# Shaping an antibody against a bacterial ribbon-helix-helix protein

An arginine in a loop of the target, a bacterial ribbon-helix-helix domain-containing protein, meets all three heavy-chain CDR loops of the starting antibody Fv. Every structure and outcome here is computed, not measured.

Target sequence: MGRSTHFRLMNPLEPHTRNVTIGGNRTSIRLERQFWSGLEEIVTREGVPMNALVSRIRASQRGDGSLSSAVRVFIQAYFFALAHNRRPVVPKGYA

Starting design: VH: QVQLVQSGAEVKKPGASVKVSCKASGYTFTHHYMHWVRQAPGQGLEWMGEIFPGNGETNYNEKFKSRVTMTRDTSTSTVYMELSSLRSEDTAVYYCARSQLFDALLLWGQGTTVTVSS VL: DIQMTQSPSSLSASVGDRVTITCRASQGSDDDLAWYQQKPGKAPKLLIYSASERQTGVPSRFSGSGSGTDFTFTISSLQPEDIATYYCQQSSDNSYTFGQGTKLEIK

Folding the sequences together gives this model.
């Protein structure tokens, strides 16, 4: 706390790949560093593990978009809602 | 340390009102729903409603909607639940609880016993 | 409103037994079903959320499964400290509903 007012910027478009487990299967997700940081912050705030969160996002997809894109959209929507004093909404997982 | 601390036990007569408080600490108060759940002696859990402290919006169980009011004070990180027109059936332990993103009630207060008797 | 029917209402089992509790929702859901443990005089404790996700710190003998309207909670090998009342809970748009509870005792 109380550190510099900005963080050191690396290439913000450089993607990093991580594996997550969805339905017992390993799946690779490729996200830019800032999105990994955002996702990790949501995990901490909500007390839910990353696999659970990503699995829920995957389950809400209709098979027409990339998982990485869906995760980025969710991260943006989460923090946008909080910035406007509104409850973040998680996509529903049934179809 | 993350915790929810509730006000002390209350004894009320039928027809009165009760206001229970729940003070949050250790997390960002305005970013998570707070819920109220009650439990009559020997009975199960009953959801009464929720408030989002970030904007004060509430959703009440229809059973209580005409008698319950939930409010918050962001300067003290405290939510309140007021139940009016008390009956003996309202004798219960009243819990506040904070939900997490998947709508599970992760953090619970210690409970407040409200006894309604003539 | 969704109603939750929990079975059984009470049950008695021996240490080491496999224990199964079920919940049935009156209408389909998005699998946001949670299971709670409550010991006498204490607040409920979250064990399982999203039907099958174990909360951090919860022993692996506790598990949940199911989807739609039918959900199952299992203790794979009952321990003495697992004596409690167990509740399921489902959320829907702007509403939360608990099952009536299952009181678990050691025989």
């Amino acid at each position: 706390m109380g550190r510099s007012t900005h963080f050191r910027l690396m290439n913000p478009l450089e993607p990093h790949t991580r594996n997550v487990t969805i339905g017992g299967n390993r799946t690779s997700i490729r996200l830019e560093r800032q999105f990994w940081s955002g996702l990790e912050e949501i995990v901490t705030r909500e007390g839910v593990p990353m696999n659970a969160l990503v699995s829920r996002i995957r389950a809400s997809q209709r098979g027409d978009g990339s998982l990485s894109s869906a995760v980025r959209v969710f991260i943006q929507a989460y923090f946008f809602a909080l910035a406007h004093n509104r409850r973040p909404v998680v996509p529903k997982g049934y179809a | 340390q993350v915790q929810l601390v509730q006000s002390g036990a209350e004894v009320k007569k039928p027809g009165a009102s009760v206001k229970v408080s729940c003070k949050a600490s250790g997390y960002t108060f305005t970013h998570h729903y707070m819920h109220w759940v009650r439990q009559a002696p020997g009975q199960g859990l009953e959801w009464m409603g929720e408030i989002f402290p970030g904007n004060g919006e509430t959703n009440y169980n229809e059973k209580f909607k005409s008698r319950v009011t939930m409010t918050r004070d962001t300067s003290t990180s405290t939510v309140y639940m007021e139940l009016s027109s008390l009956r003996s059936e309202d004798t219960a332990v009243y819990y506040c609880a904070r939900s997490q993103l998947f709508d599970a009630l992760l953090l619970w207060g210690q409970g407040t016993t409200v006894t309604v008797s003539s | 409103d969704i109603q939750m029917t929990q079975s059984p209402s009470s049950l008695s089992a021996s240490v080491g037994d496999r224990v199964t509790i079920t919940c049935r929702a009156s209408q389909g859901s998005d699998d946001d079903l949670a299971w709670y443990q409550q010991k006498p005089g204490k607040a409920p404790k979250l064990l399982i959320y999203s039907a099958s996700e174990r909360q951090t710190g919860v022993p692996s003998r506790f598990s949940g499964s199911g989807s739609g309207t039918d959900f199952t909670f299992t203790i794979s090998s009952l321990q003495p400290e697992d004596i409690a009342t167990y509740y399921c809970q489902q959320s829907s748009d702007n509403s939360y509903t608990f099952g009536q509870g299952t009181k678990l005792e050691i025989k």

Binder residues carry H: or L: for the heavy or light chain, and target residues have no prefix. Numbering runs sequentially along each chain.

That arginine, R87, lies against H:Y33 and H:F52 and forms a salt bridge with H:D103. In CDR-H3, H:L101 nestles against E46, F74, Y78 and V90, while H:F102 covers V48, A52, L53, R56 and V90. Each candidate is built on the current lead, initially this design, and compared with it.

## H:Y33N + H:L101S + L:D30P

What happens when two heavy-chain side chains become small and polar, and CDR-L1 gains a proline? The candidate ranks far worse. No reliable pose emerges, so blaming the loss of the tyrosine against R87, or of the leucine against F74, Y78 and V90, is only an inference.

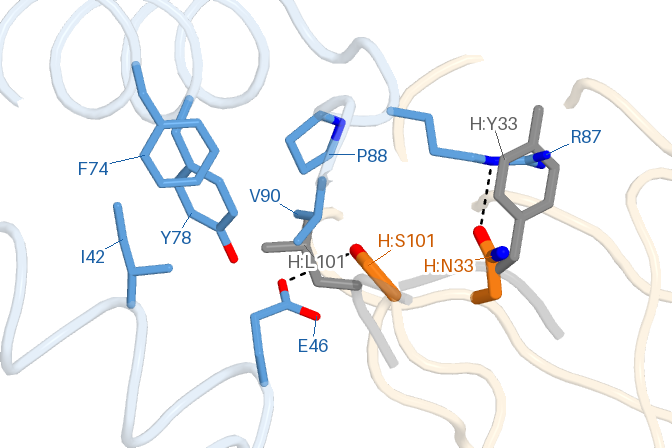
H:L101S and H:Y33N near E46, F74, Y78, R87 and V90, with old side chains gray, new ones orange and target residues blue. Here and below, any dashes link polar atoms that lie close in one sampled model; the description keeps to bonds found in a majority of the models.

## H:L101I + H:L106Q + L:N94D

How do isoleucine and glutamine fare in CDR-H3, alongside an aspartate in CDR-L3? The modelled interaction gets stronger, and this becomes the current lead.

H:I101 keeps leucine's packing and its backbone hydrogen bond to E46, and also reaches P88 and V89. Where H:L106 only grazed E46, the amide of H:Q106 hydrogen-bonds to the backbone of E46 and G47. Neither residue at L:94 makes lasting contact, so the heavy-chain replacements are likelier contributors, though neither is tested alone.

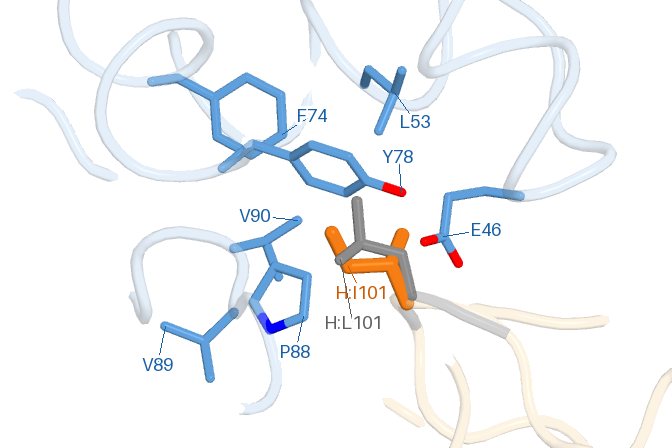
H:L101I among E46, F74, Y78, P88, V89 and V90.

## L:D30S

Does removing a negative charge from CDR-L1 matter? The ranking hardly moves, and the current lead stays. In that lead, L:D30 forms a salt bridge with K92, which serine merely brushes. The bridge seems to contribute little, as often happens when water competes for the charges.

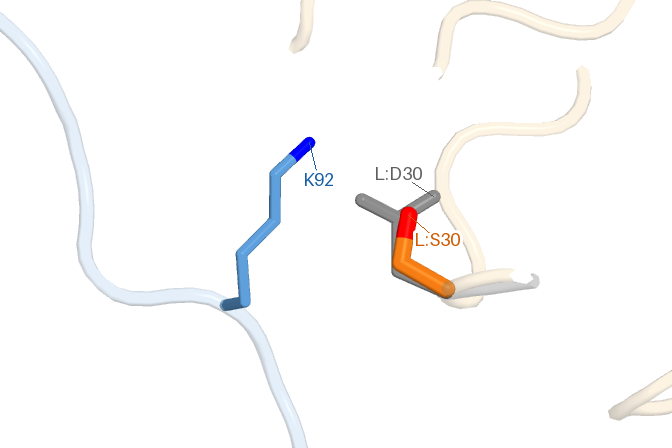
L:D30S beside K92.

## H:S99N + H:D103E + H:Q106E

What comes of an asparagine and two glutamates in CDR-H3? This candidate ranks worse and is set aside. H:N99 gains a hydrogen bond to R87, but H:E103 loses the salt bridge to it, and H:E106 loses the bonds to E46 and G47. Unlike glutamine, charged glutamate cannot donate hydrogen bonds to backbone carbonyls, which may explain the latter loss.

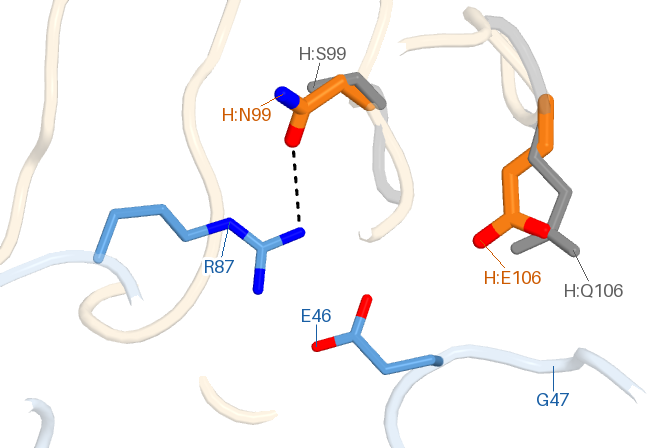
H:Q106E and H:S99N with E46, G47 and R87.

## H:Q100L

And if a CDR-H3 glutamine alone becomes leucine? The modelled interaction gets much weaker. Glutamine only skims E46, V48 and R87, and leucine still skims E46 and R87, so the contacts do not explain the drop. The polar side chain might help shape the loop.

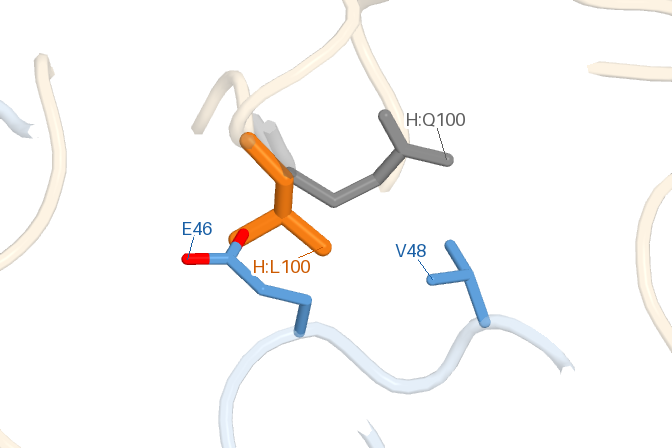
H:Q100L near E46 and V48.

## H:Y33E + H:G54D + H:F102W

How does the design respond to two new acids and a larger CDR-H3 ring? It ranks far worse, with no dependable pose. Tryptophan may be too bulky for phenylalanine's place against A52, L53 and R56, but the replacements beside R87 and N85 could equally be responsible.

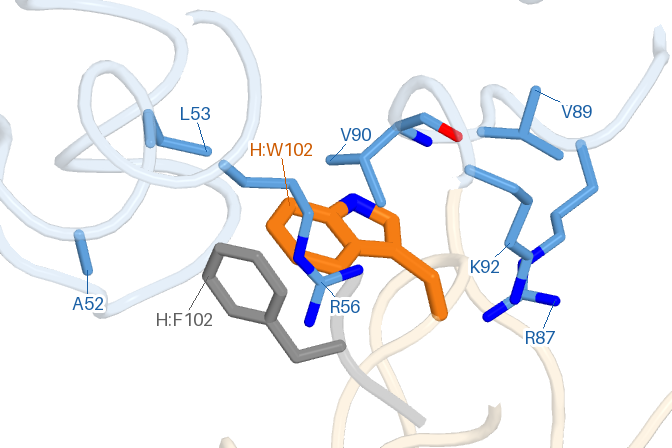
H:F102W laid onto the earlier design's pose, near A52, L53, R56 and V90.

## H:F52E

What does an acid do in place of the CDR-H2 phenylalanine? The modelled interaction weakens sharply, and the binder's placement becomes uncertain. H:F52 rests against N85, R86 and R87. Although arginines attract acids, their flat ends and long stems also pack well against rings, and that packing appears to matter more here.

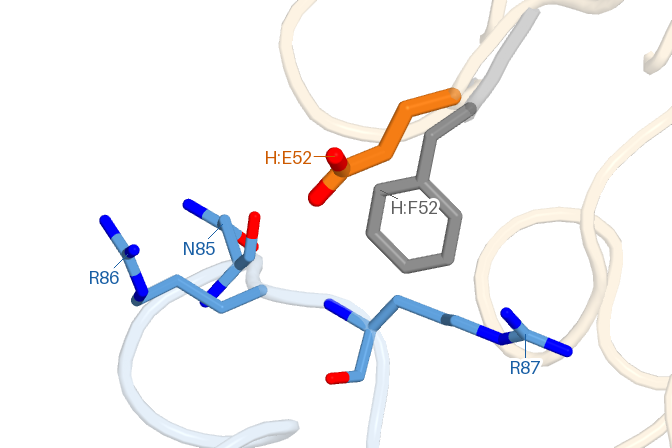
H:F52E laid onto the earlier design's pose, beside N85, R86 and R87.

## H:T28N

Does exchanging one small polar residue for another in CDR-H1 make a difference? The candidate ranks about the same and is not kept. Both side chains barely reach R45, suggesting a position at the fringe of the interface.

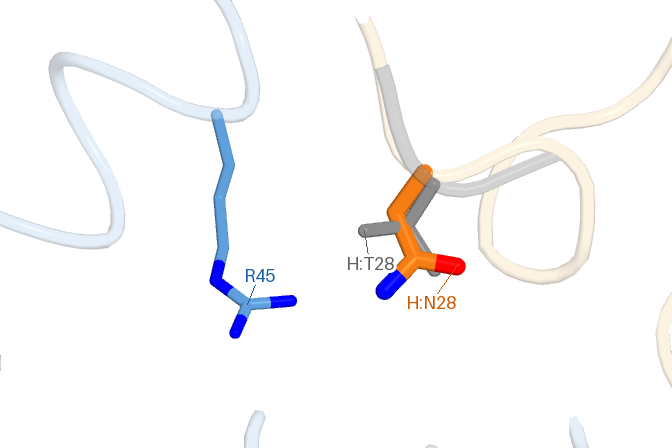
H:T28N beside R45.

## H:H31Y + H:Q100Y + H:F102Q

What if the heavy chain gains two tyrosines and trades a phenylalanine for glutamine? The result ranks far worse and has no trustworthy pose. Glutamine seems a poor match for the largely nonpolar patch under H:F102. However, the candidate also gives up H:Q100, already seen to be sensitive, and H:H31, which hydrogen-bonds to R45 and leans on L82.

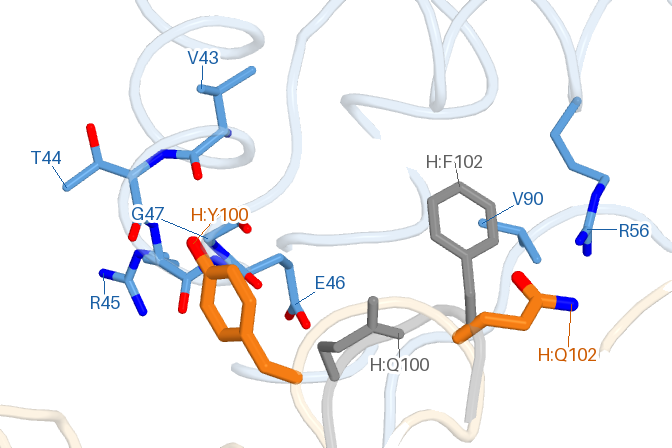
H:F102Q and H:Q100Y laid onto the earlier design's pose, near R45, E46, R56 and V90.

## H:F102I + H:D103T + L:D30S

How does isoleucine do at H:102 when two aspartates also turn neutral? The modelled interaction is far weaker. H:I102 retains most of the ring's partners but misses V90, and H:T103 loses the R87 salt bridge. L:D93 takes over K92 from L:D30.

Elsewhere, H:Q106 loses its bond to E46 and L:Y49 leaves V48, so the disturbance seems to spread beyond the replaced residues.

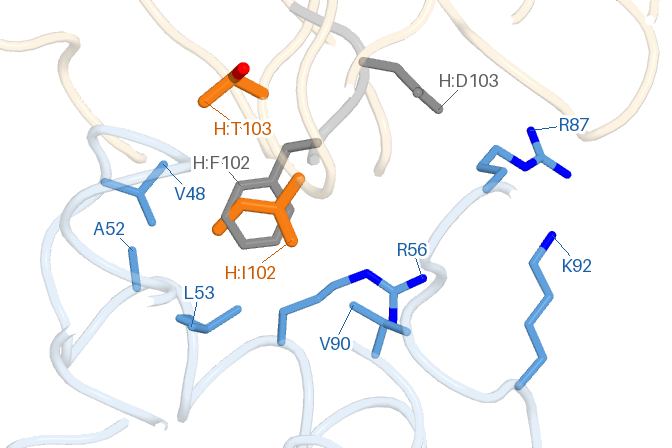
H:F102I and H:D103T with V48, A52, L53, R56, R87 and V90.

## H:Y33D

What happens when the tyrosine at H:33 in CDR-H1 becomes aspartate? The candidate ranks better and takes over as the current lead. H:D33 still lies against R87 and adds a salt bridge to it. R87 also pairs with H:E57 and releases H:D103. An acid appears to suit this approach to the arginine, although the rearranged pairing may contribute too.

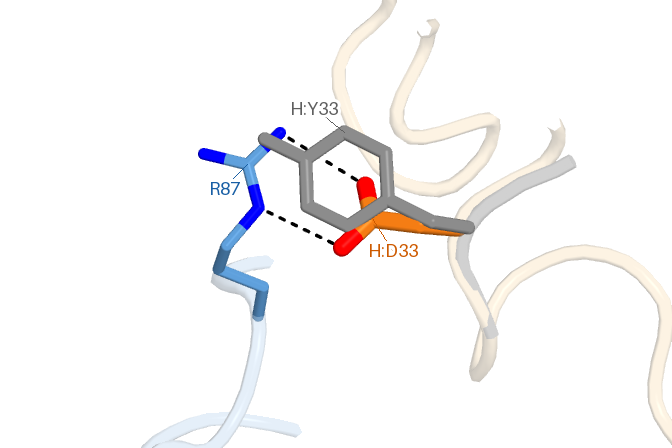
H:Y33D beside R87.

## H:N55Y + H:I101V + H:F102I

What follows from a tyrosine in CDR-H2 and two smaller hydrophobic residues in CDR-H3? The ranking is far worse, and no pose is convincing. Trimming H:101 and H:102 may leave the surface around V90 poorly covered, while tyrosine removes the asparagine that bonds to the N85 backbone. Their effects cannot be separated.

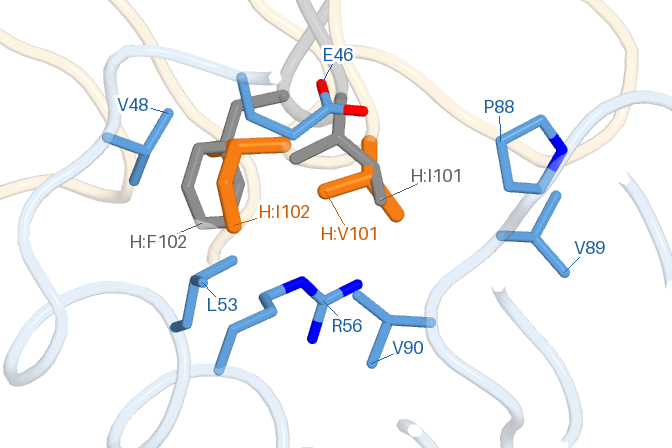
H:I101V and H:F102I with E46, V48, L53, R56, V89 and V90.

## H:I101R

How does arginine alone fare at H:101? The modelled interaction gets much weaker. Arginine abandons isoleucine's contacts with E46, F74, Y78, V89 and V90, and instead lies against G47, bonding to its backbone. Polar contacts shift elsewhere, with H:Q106 losing E46 and H:D103 gaining K92. A long, charged side chain probably cannot settle into this mostly hydrophobic niche.

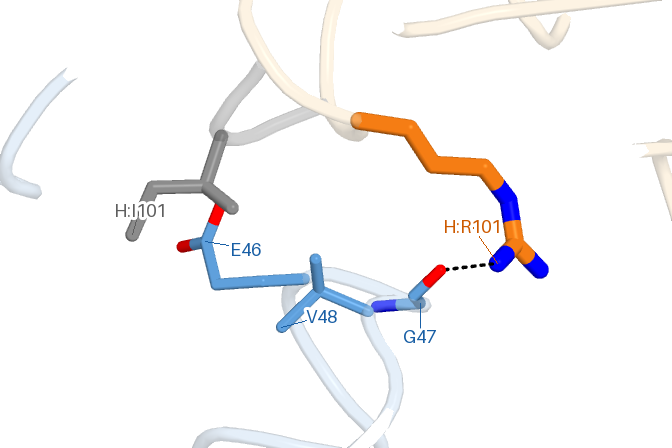
H:I101R near E46, G47 and V48, with the old binder laid onto the new pose.

## H:D33T + L:S29I + L:D30S

What about threonine at H:33, together with isoleucine and serine in CDR-L1? This candidate ranks better and becomes the current lead. H:T33 only grazes R87, whose salt bridges to H:D33 and H:E57 give way to one with H:E50. L:I29, like the serine before it, has no steady partner, L:S30 now brushes A95, and H:I101 slips off F74.

These contacts do not clearly explain the gain, but they suggest that R87's acidic partner can come from different positions.

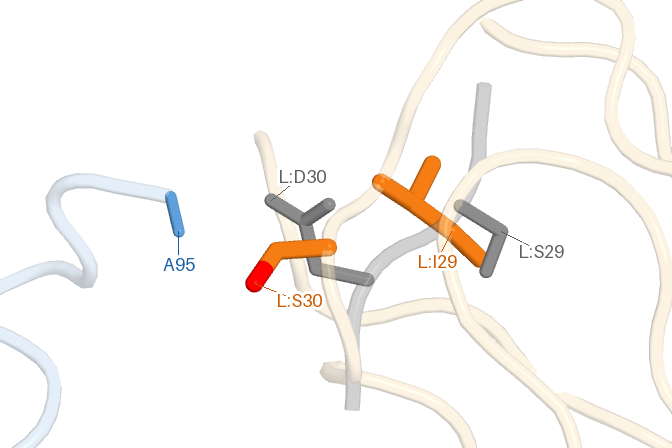
L:D30S and L:S29I near A95.

## H:H32E + H:Q100Y + L:S30F

What do an acid in CDR-H1 and two new aromatic rings bring? They make the modelled interaction far weaker. H:H32 rested against R45, whereas glutamate sits close to the like-charged E46 and probably repels it. H:Y100 contacts V48 as glutamine did, and L:F30 settles against A95. Meanwhile H:I101 trades P88 for F74 and H:Q106 loses its bond to G47, so repulsion may be only part of the cause.

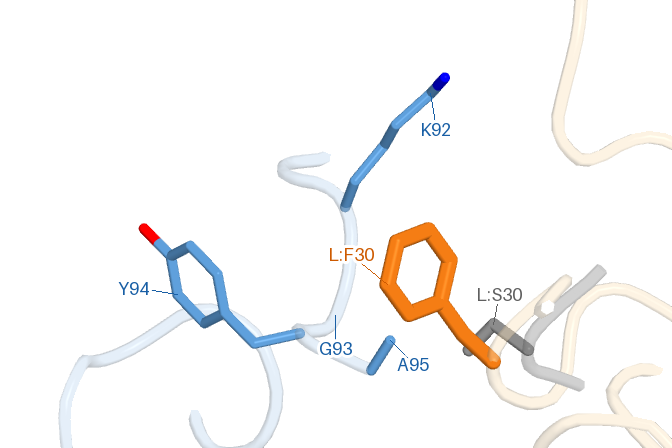
L:S30F with K92, G93, Y94 and A95.

## H:G54S + L:S30I + L:S92L

How do a CDR-H2 serine and two hydrophobic light-chain residues perform? The ranking is essentially unchanged, and the current lead stays. H:S54 hydrogen-bonds to N85 and presses against it, but H:N55 loses its own packing there, possibly an even trade. L:I30 meets G93, and L:L92 remains as marginal to K92 as serine was.

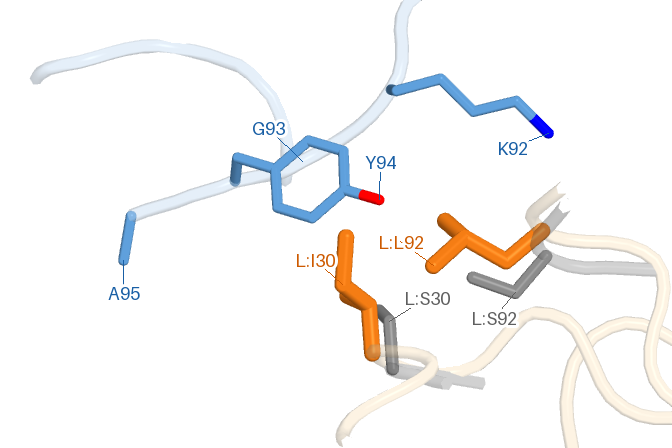
L:S30I and L:S92L with K92, G93, Y94 and A95.

## The resulting design

The best design overall carries H:Y33T + H:L101I + H:L106Q + L:S29I + L:D30S + L:N94D. It ranks far better than the start, and its interface is predicted with confidence.

Final design: VH: QVQLVQSGAEVKKPGASVKVSCKASGYTFTHHTMHWVRQAPGQGLEWMGEIFPGNGETNYNEKFKSRVTMTRDTSTSTVYMELSSLRSEDTAVYYCARSQIFDALQLWGQGTTVTVSS VL: DIQMTQSPSSLSASVGDRVTITCRASQGISDDLAWYQQKPGKAPKLLIYSASERQTGVPSRFSGSGSGTDFTFTISSLQPEDIATYYCQQSSDDSYTFGQGTKLEIK

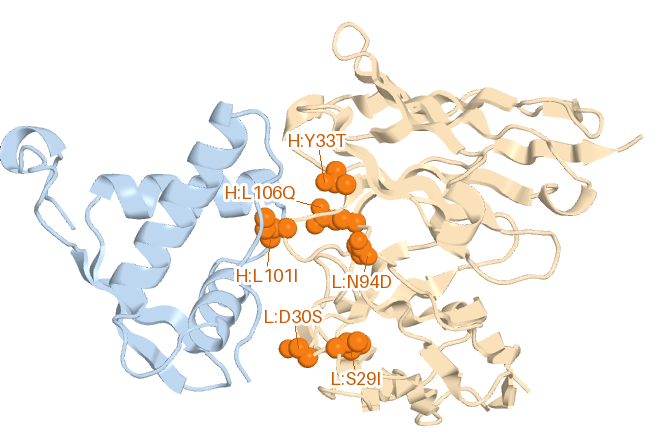
The whole final complex, with the target pale blue, the binder pale orange and side chains that differ from the start as orange spheres.

## What this target wants from a binder

The predictions favor a hydrophobic CDR-H3 core, with isoleucine at H:101 against Y78, P88, V89 and V90, and phenylalanine at H:102 across V48, A52, L53 and R56. Every candidate replacing that phenylalanine ranks far worse, though each carries other replacements. Glutamine is favored at H:100, and apparently at H:106, where it bonds to the backbone of E46 and G47.

Around R87, the models favor an aromatic ring at H:52 and a nearby acid, finally H:E50, with threonine or aspartate at H:33. The best design also keeps H:H31 and H:H32 against R45, H:N55 against N85, and the acids L:D31 and L:D32 against R56. H:28 and L:30 appear more tolerant.

The predictions argue against arginine at H:101, glutamate at H:52 and leucine at H:100. Less directly, they discourage shrinking the hydrophobic core or placing acids beside E46, at H:32 or H:106.